Shaping a minibinder against 5-methylcytosine-specific restriction protein A

A leucine near the end of a helix, with its side chain and backbone both within a binder's reach, is the landmark of this site. The target is 5-methylcytosine-specific restriction protein A from Rhizobiaceae, possibly a single domain of it, and the binder has 67 residues. All structures here are computed models, and all outcomes are predictions rather than measurements.

Target sequence: MRGPRIAGKGAEAAFHAEMMGLYDRFSALGFRPVLLRRFVLLNGGVAAAKELVFKPGTTGLERLLDAGKPELSMEALMLRPEYQPLFSEAELKEAAQRLANATRTRSRGRLQAQPSERK

Starting binder: VTRAEIERALEQLPEAGFSPEQVAELRHRRPPMLSVADKPEGELTEAERDDREMARDVVESVRRRRQ

The predicted pose of the binder on its target:
Amino acid sequence: MRGPRIAGKGAEAAFHAEMMGLYDRFSALGFRPVLLRRFVLLNGGVAAAKELVFKPGTTGLERLLDAGKPELSMEALMLRPEYQPLFSEAELKEAAQRLANATRTRSRGRLQAQPSERK
Amino acid sequence: VTRAEIERALEQLPEAGFSPEQVAELRHRRPPMLSVADKPEGELTEAERDDREMARDVVESVRRRRQ
């Protein structure tokens, strides 16, 4: 494998580190997103996000919204200005749509008397 | 997945086409993956189940890439 990209001064590596850190954040919330961590370790963080953003229910977004922490989601990470150049417009649009859709679903259709905590 | 399968898959990572960084990251996880290979399902914590699934996925990924 050749070295890093010439123009990419660590944005890809920083995104990978953020994605590796998501597992720890989910663990602190009591969730184990095994598919997410597997994809990151086996394919790298950018490749994992490119694939998982199109796979509903695989990134733990709804759990993060229930915990009041949407900014910690993979979708929110993709939309950070420093990481947006890593992704296509279609991928960024999907991330934004998933955030908007999950927020609407949570606000309208879910009784929020208790978070879904099964510890 | 067995300890032997895990060990072989971790050894074969370069031949399976994983980058040196991926090899290092995956081999760094060798201890937790091996530790769960011998445990009954009922004795695994949630984190240990995750490690066993990771071990299965590593073994399968190596097998698939080498085919």

That leucine is the target's Leu42. The starting binder meets it and its neighbors with helices 2 and 3 and a loop carrying Phe18. Each step alters the best design so far and is compared with it. Residues belong to the binder unless assigned to the target.

Step 1. With glutamine in place of Glu25 and phenylalanine in place of Leu26, is the prediction a gain, a loss or a wash? Result: a loss. Glu25 rests against the target's His16 and hydrogen-bonds to it, while Leu26 lies on the target's Leu42. The variant has no reliable placement, so its contacts are unknown. The lost charge or the bulkier ring could be responsible, and the starting design stays.

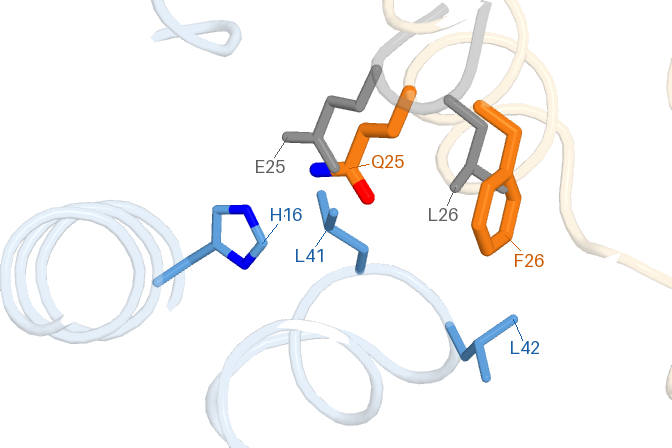
Glutamine at 25 and phenylalanine at 26 near the target's His16, Leu41 and Leu42, with old side chains gray, new ones orange and target residues blue. Only one of the repeated predictions is pictured each time, with dashes for its possible hydrogen bonds; only those that persist from model to model count as bonds in the text.

Step 2. Do histidine in place of Gln22 and leucine in place of Asp51 enhance predicted binding? Result: no, they reduce it. Gln22 hydrogen-bonds to the backbone of the target's Leu42, and Asp51 forms a salt bridge with the target's Arg37. Leucine cannot pair with a charge, and histidine has a different reach from glutamine. Either might matter, but the modeled complex is too uncertain to say, and neither is kept.

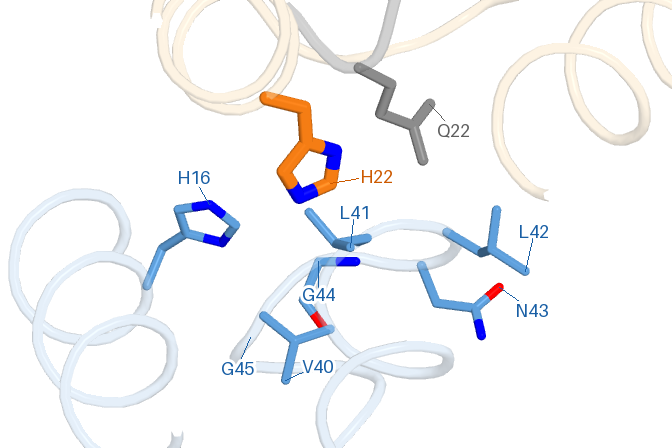
Histidine in place of Gln22, with the target's His16 and Val40 through Gly45.

Step 3. How do isoleucine in place of Phe18 and aspartate in place of Gln22 look for binding? Result: poor; predicted binding deteriorates. Phe18 covers the target's Leu42, which a smaller, branched side chain may do less well. Aspartate also lacks the amide with which glutamine can donate a hydrogen bond to a backbone carbonyl. No trustworthy arrangement emerges to test these ideas, and both substitutions are dropped.

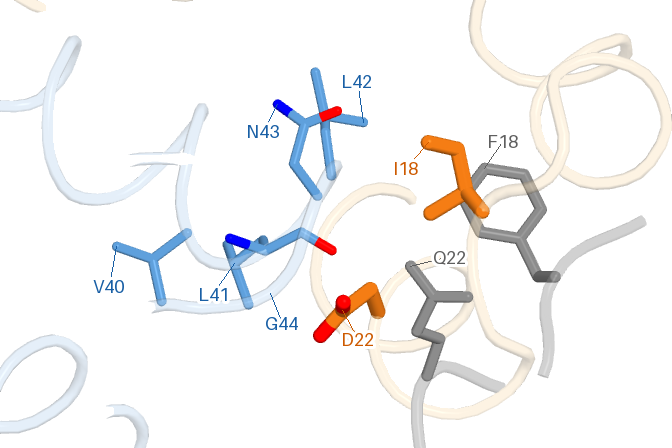
Isoleucine at 18 and aspartate at 22, with the target's Val40 through Gly44.

Step 4. What do arginine in place of Glu46 and glutamine in place of Arg65 do to predicted affinity? Result: they lower it. Glu46 lies against the target's Arg32, where another arginine would bring like charges together. Arg65 hydrogen-bonds to the backbone of the target's Leu42, possibly too far for glutamine to reach. The variant's position is again uncertain, and the starting design stands.

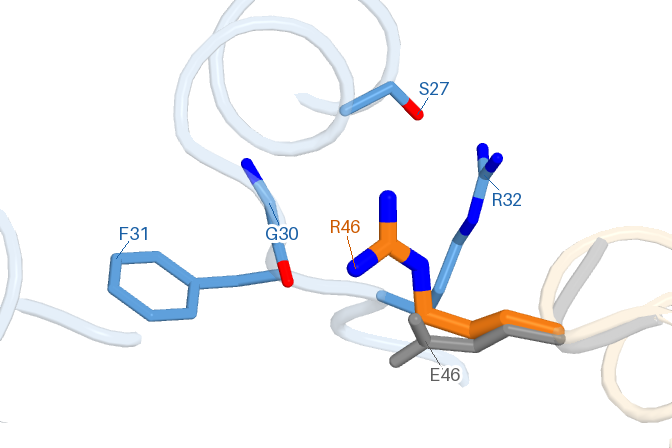
Arginine in place of Glu46, overlaid on the earlier design's pose, with the target's Ser27, Gly30, Phe31 and Arg32.

Step 5. Is serine in place of Glu25 a predicted gain, loss or wash? Result: a gain. Serine keeps the hydrogen bond to the target's His16 without leaning on the ring. Glu21 now settles against the target's Ala13 and His16, although this brings it near the target's like-charged Glu12, and Leu26 loses contact with the target's Leu42. A smaller polar side chain plausibly lets helix 2 seat better. Ser25 is carried forward.

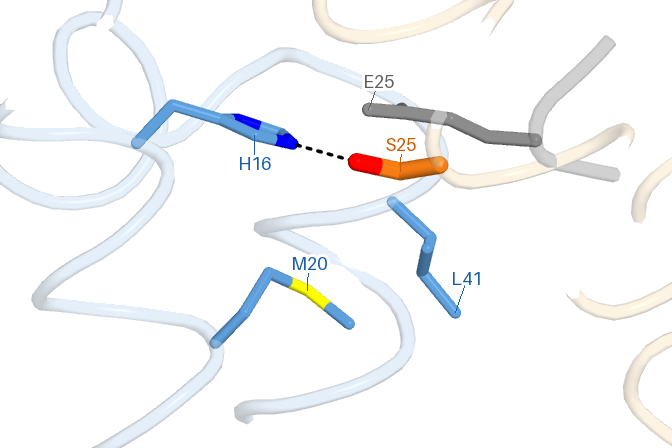
Serine in place of Glu25, with the target's His16, Met20 and Leu41.

Step 6. Does the variant with arginine in place of Glu21 and asparagine in place of Arg65 enhance predicted binding? Result: no, it reduces it greatly. Arginine should remove the repulsion from the target's Glu12, but the much shorter asparagine may forfeit the hydrogen bond to the backbone of the target's Leu42. Without a dependable model of the complex, the blame cannot be divided. Both are discarded.

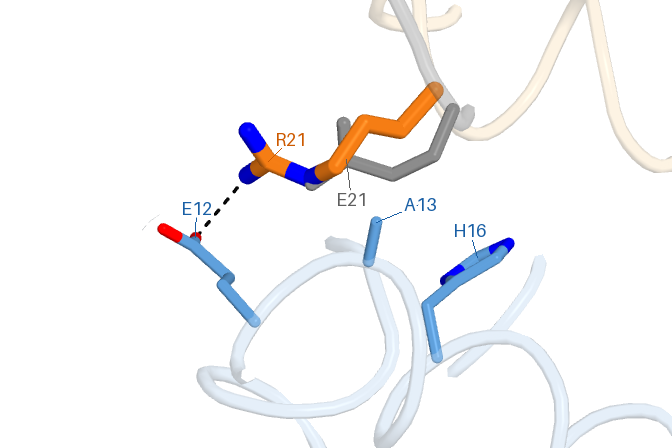
Arginine in place of Glu21, with the target's Glu12, Ala13 and His16.

Step 7. How does arginine in place of Glu21 look alongside threonine in place of Val58? Result: poor; modeled binding deteriorates. Arg21 still lies on the target's Ala13 and His16, with the like-charge pairing gone, and Thr58 only grazes the target's Leu42, as valine does. Leu26 even regains the target's Leu42, and Glu53 forms a salt bridge with the target's Arg38. These contacts do not explain the loss, and the pair is not kept.

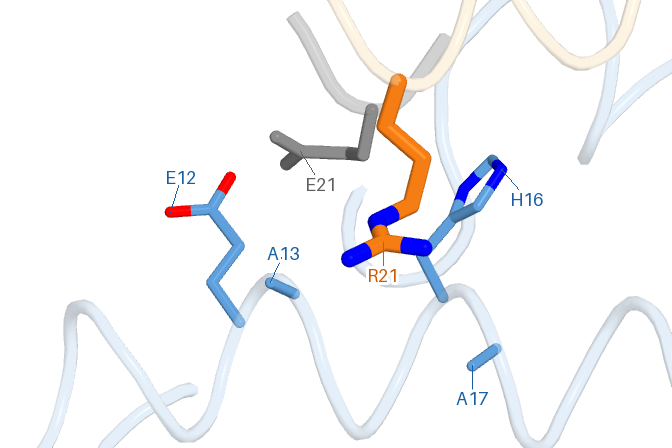
Arginine in place of Glu21, with the target's Glu12, Ala13, His16 and Ala17.

Step 8. What do histidine in place of Gln22 and leucine in place of Val62 do to expected affinity? Result: they lower it sharply. In the best design so far, Gln22 hydrogen-bonds to the backbone of the target's Leu41 and Leu42 and rests on its Gly44, whereas Val62 has no lasting target contact. Suspicion therefore falls on histidine, but it is not tested alone and the variant cannot be placed reliably. Neither is retained.

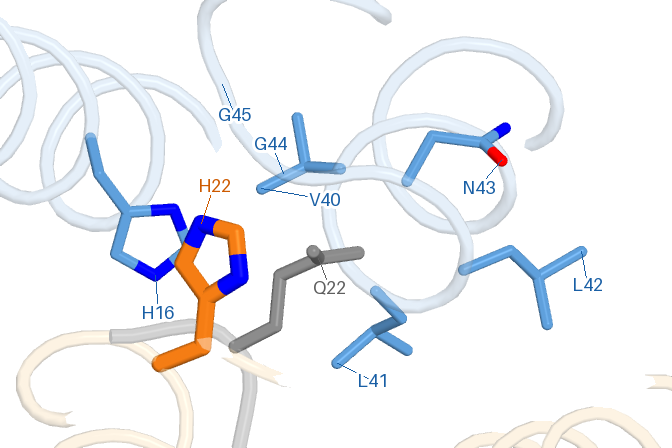
Histidine in place of Gln22, beside the target's His16 and Val40 through Gly45.

Step 9. With asparagine in place of Ser61, is the prediction a gain, a loss or a wash? Result: a wash, with binding about the same. Serine only brushes the target's Leu42, while asparagine packs against it. A polar amide probably earns little from touching a hydrocarbon side chain. Ser61 stays.

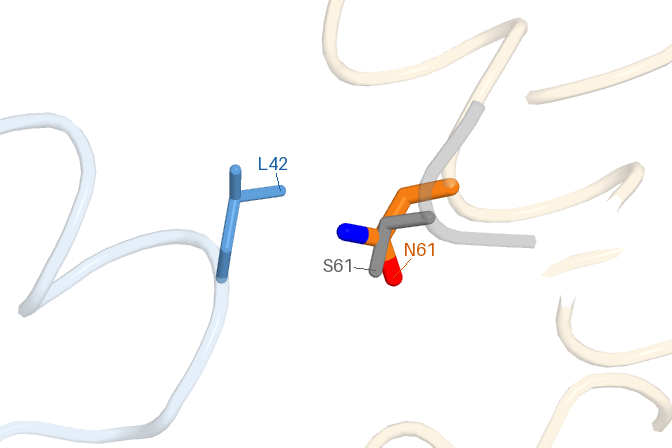
Asparagine in place of Ser61, with the target's Leu42.

Step 10. Do tryptophans in place of Ser25 and Arg65 enhance predicted binding? Result: no, they reduce it greatly. The original residues hydrogen-bond to the target's His16 and Leu42 backbone, respectively. Large, rigid rings may disrupt those bonds or crowd the interface, though the model is too unsure to show how. Both are dropped.

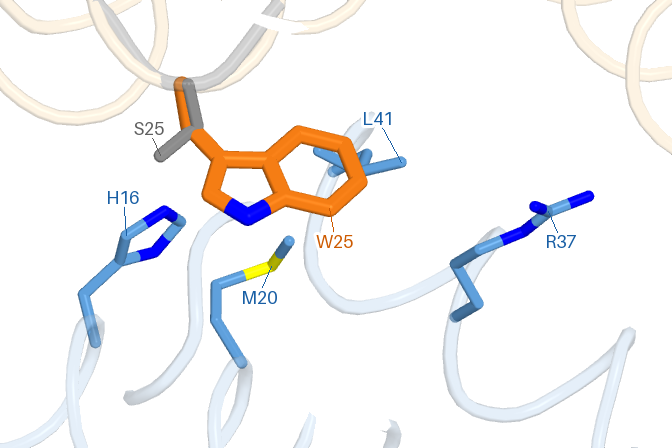
Tryptophan in place of Ser25, overlaid on the earlier design's pose, with the target's His16, Met20, Arg37 and Leu41.

Step 11. How does lysine in place of Ala47 look for binding? Result: poor; predicted binding deteriorates. Alanine just reaches the target's Arg32, while lysine holds no consistent contact. Arg29 gains a salt bridge with the target's Asp24, but Met54 comes away from the target's Arg38 and Leu42. Positive charge near an arginine-rich surface may shift helix 3 unfavorably. Lysine is not kept.

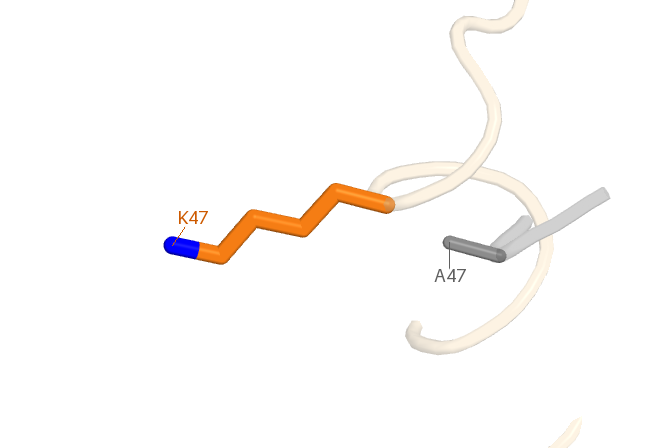
Lysine in place of Ala47, with no target residue near enough to draw.

Step 12. What do alanine in place of His28 and glutamate in place of Ala47 do to predicted affinity? Result: they raise it. Position 28 has no regular target contact before or after, and position 47 still only skims the target's Arg32, so contacts do not explain the gain. Longer-range attraction to the target's arginines would fit lysine's opposite outcome, but alanine could also be stabilizing helix 2. Both are carried forward.

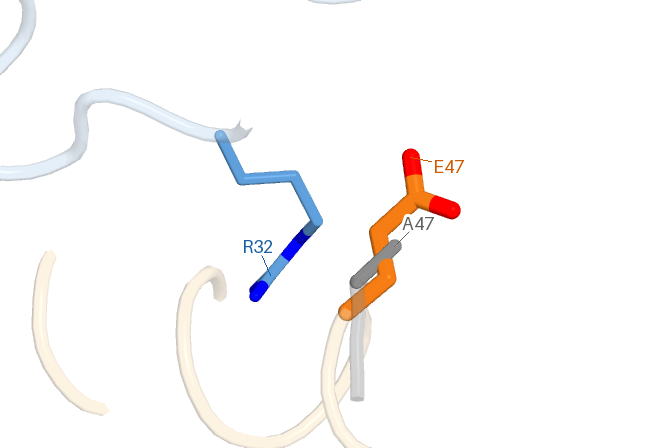
Glutamate in place of Ala47, with the target's Arg32.

Step 13. Are leucine in place of Arg29 and alanine in place of Ser35 a predicted gain, loss or wash? Result: a gain. Arg29 sits close to the target's like-charged Arg37, whereas leucine packs against that arginine and the target's Leu41. Position 35 stays out of steady contact either way. Trading repulsion for nonpolar packing is the likelier cause, though it is not isolated. Both join the best design so far.

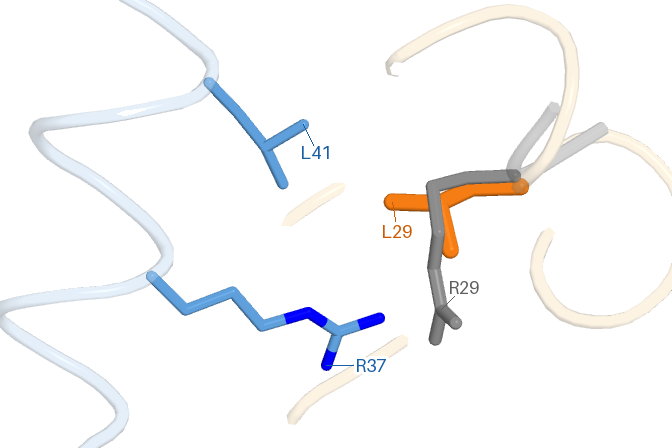
Leucine in place of Arg29, with the target's Arg37 and Leu41.

Step 14. Does glycine in place of Glu21 enhance predicted binding? Result: no, it reduces it. Glycine removes the negative charge near the target's Glu12, but it leaves the target's Ala13 and hardly meets its His16. Lost packing, or glycine's tendency to loosen a helix, seems to outweigh any relief from repulsion. Glu21 stays.

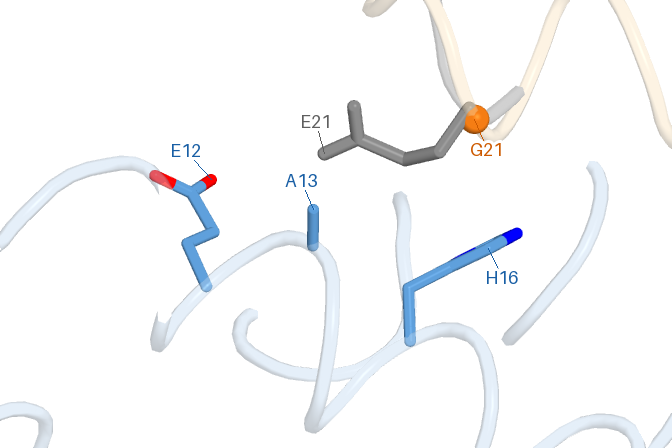
Glycine in place of Glu21, with the target's Glu12, Ala13 and His16.

Step 15. How do tryptophans in place of Phe18 and Glu46 look for binding? Result: very poor; predicted binding deteriorates sharply. Trp18 still covers the target's Leu42, but Trp46 gives up both the packing and the salt bridge that glutamate now has with the target's Arg32. Glu21 moves away from the target's Glu12, and Gln22 loses its hydrogen bond to the target's Leu41 backbone. The lost polar contacts may explain the decline, and neither substitution is kept.

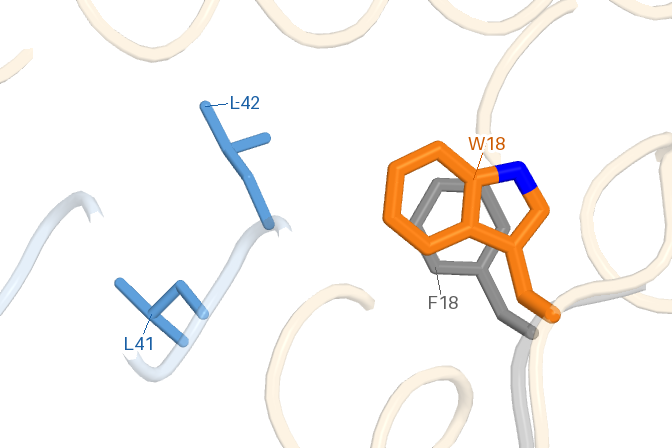
Tryptophan in place of Phe18, with the target's Leu41 and Leu42.

Step 16. What do histidine in place of Gln22 and tryptophan in place of Leu29 do to computed affinity? Result: they lower it greatly. His22 lies along the target's Leu41 through Gly44 and hydrogen-bonds to the backbone of Leu41 and Gly44, but no longer Leu42. Trp29 adds the target's Met20 to leucine's contacts, and Glu47 packs on the target's Arg32. Meanwhile Phe18 leaves the target's Leu42 and Ser25 leaves its Met20, suggesting that the rings displace useful packing. Both are discarded.

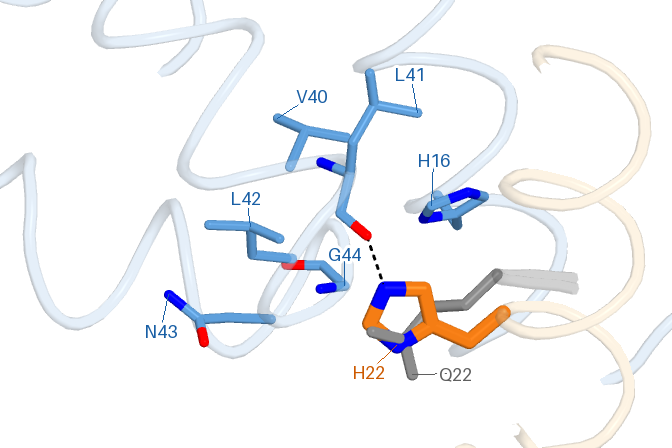
Histidine in place of Gln22, with the target's His16 and Val40 through Gly44.

The best design overall comes from step 13 and carries Ser25, Ala28, Leu29, Ala35 and Glu47. Its modeled interface is confident, and it is predicted to bind far better than the start.

Final binder: VTRAEIERALEQLPEAGFSPEQVASLRALRPPMLAVADKPEGELTEEERDDREMARDVVESVRRRRQ

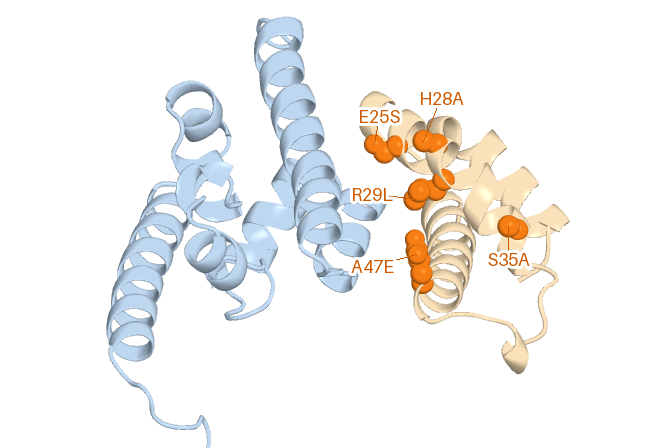
The whole final complex, with the target pale blue, the binder pale orange and side chains that differ from the start as orange spheres.

The predictions favor nonpolar cover for the target's leucines, with Phe18 on Leu42 and with Leu26, Leu29 and Met54 on Leu41. They favor long hydrogen-bond donors, Gln22 and Arg65, toward the backbone there, although those positions were only changed in pairs. At the target's His16, they prefer a small polar residue at 25 and a side chain at 21 long enough to pack. The target's arginines are met by acids on helix 3: Glu46 and Asp50 for Arg32, Asp51 for Arg37, and Glu53 and Asp57 for Arg38, with Glu47 nearby.

The predictions disfavor lysine at 47 and glycine at 21 and, less certainly because the evidence comes from paired substitutions, arginine at 29 or 46, histidine at 22 and tryptophan at the interface.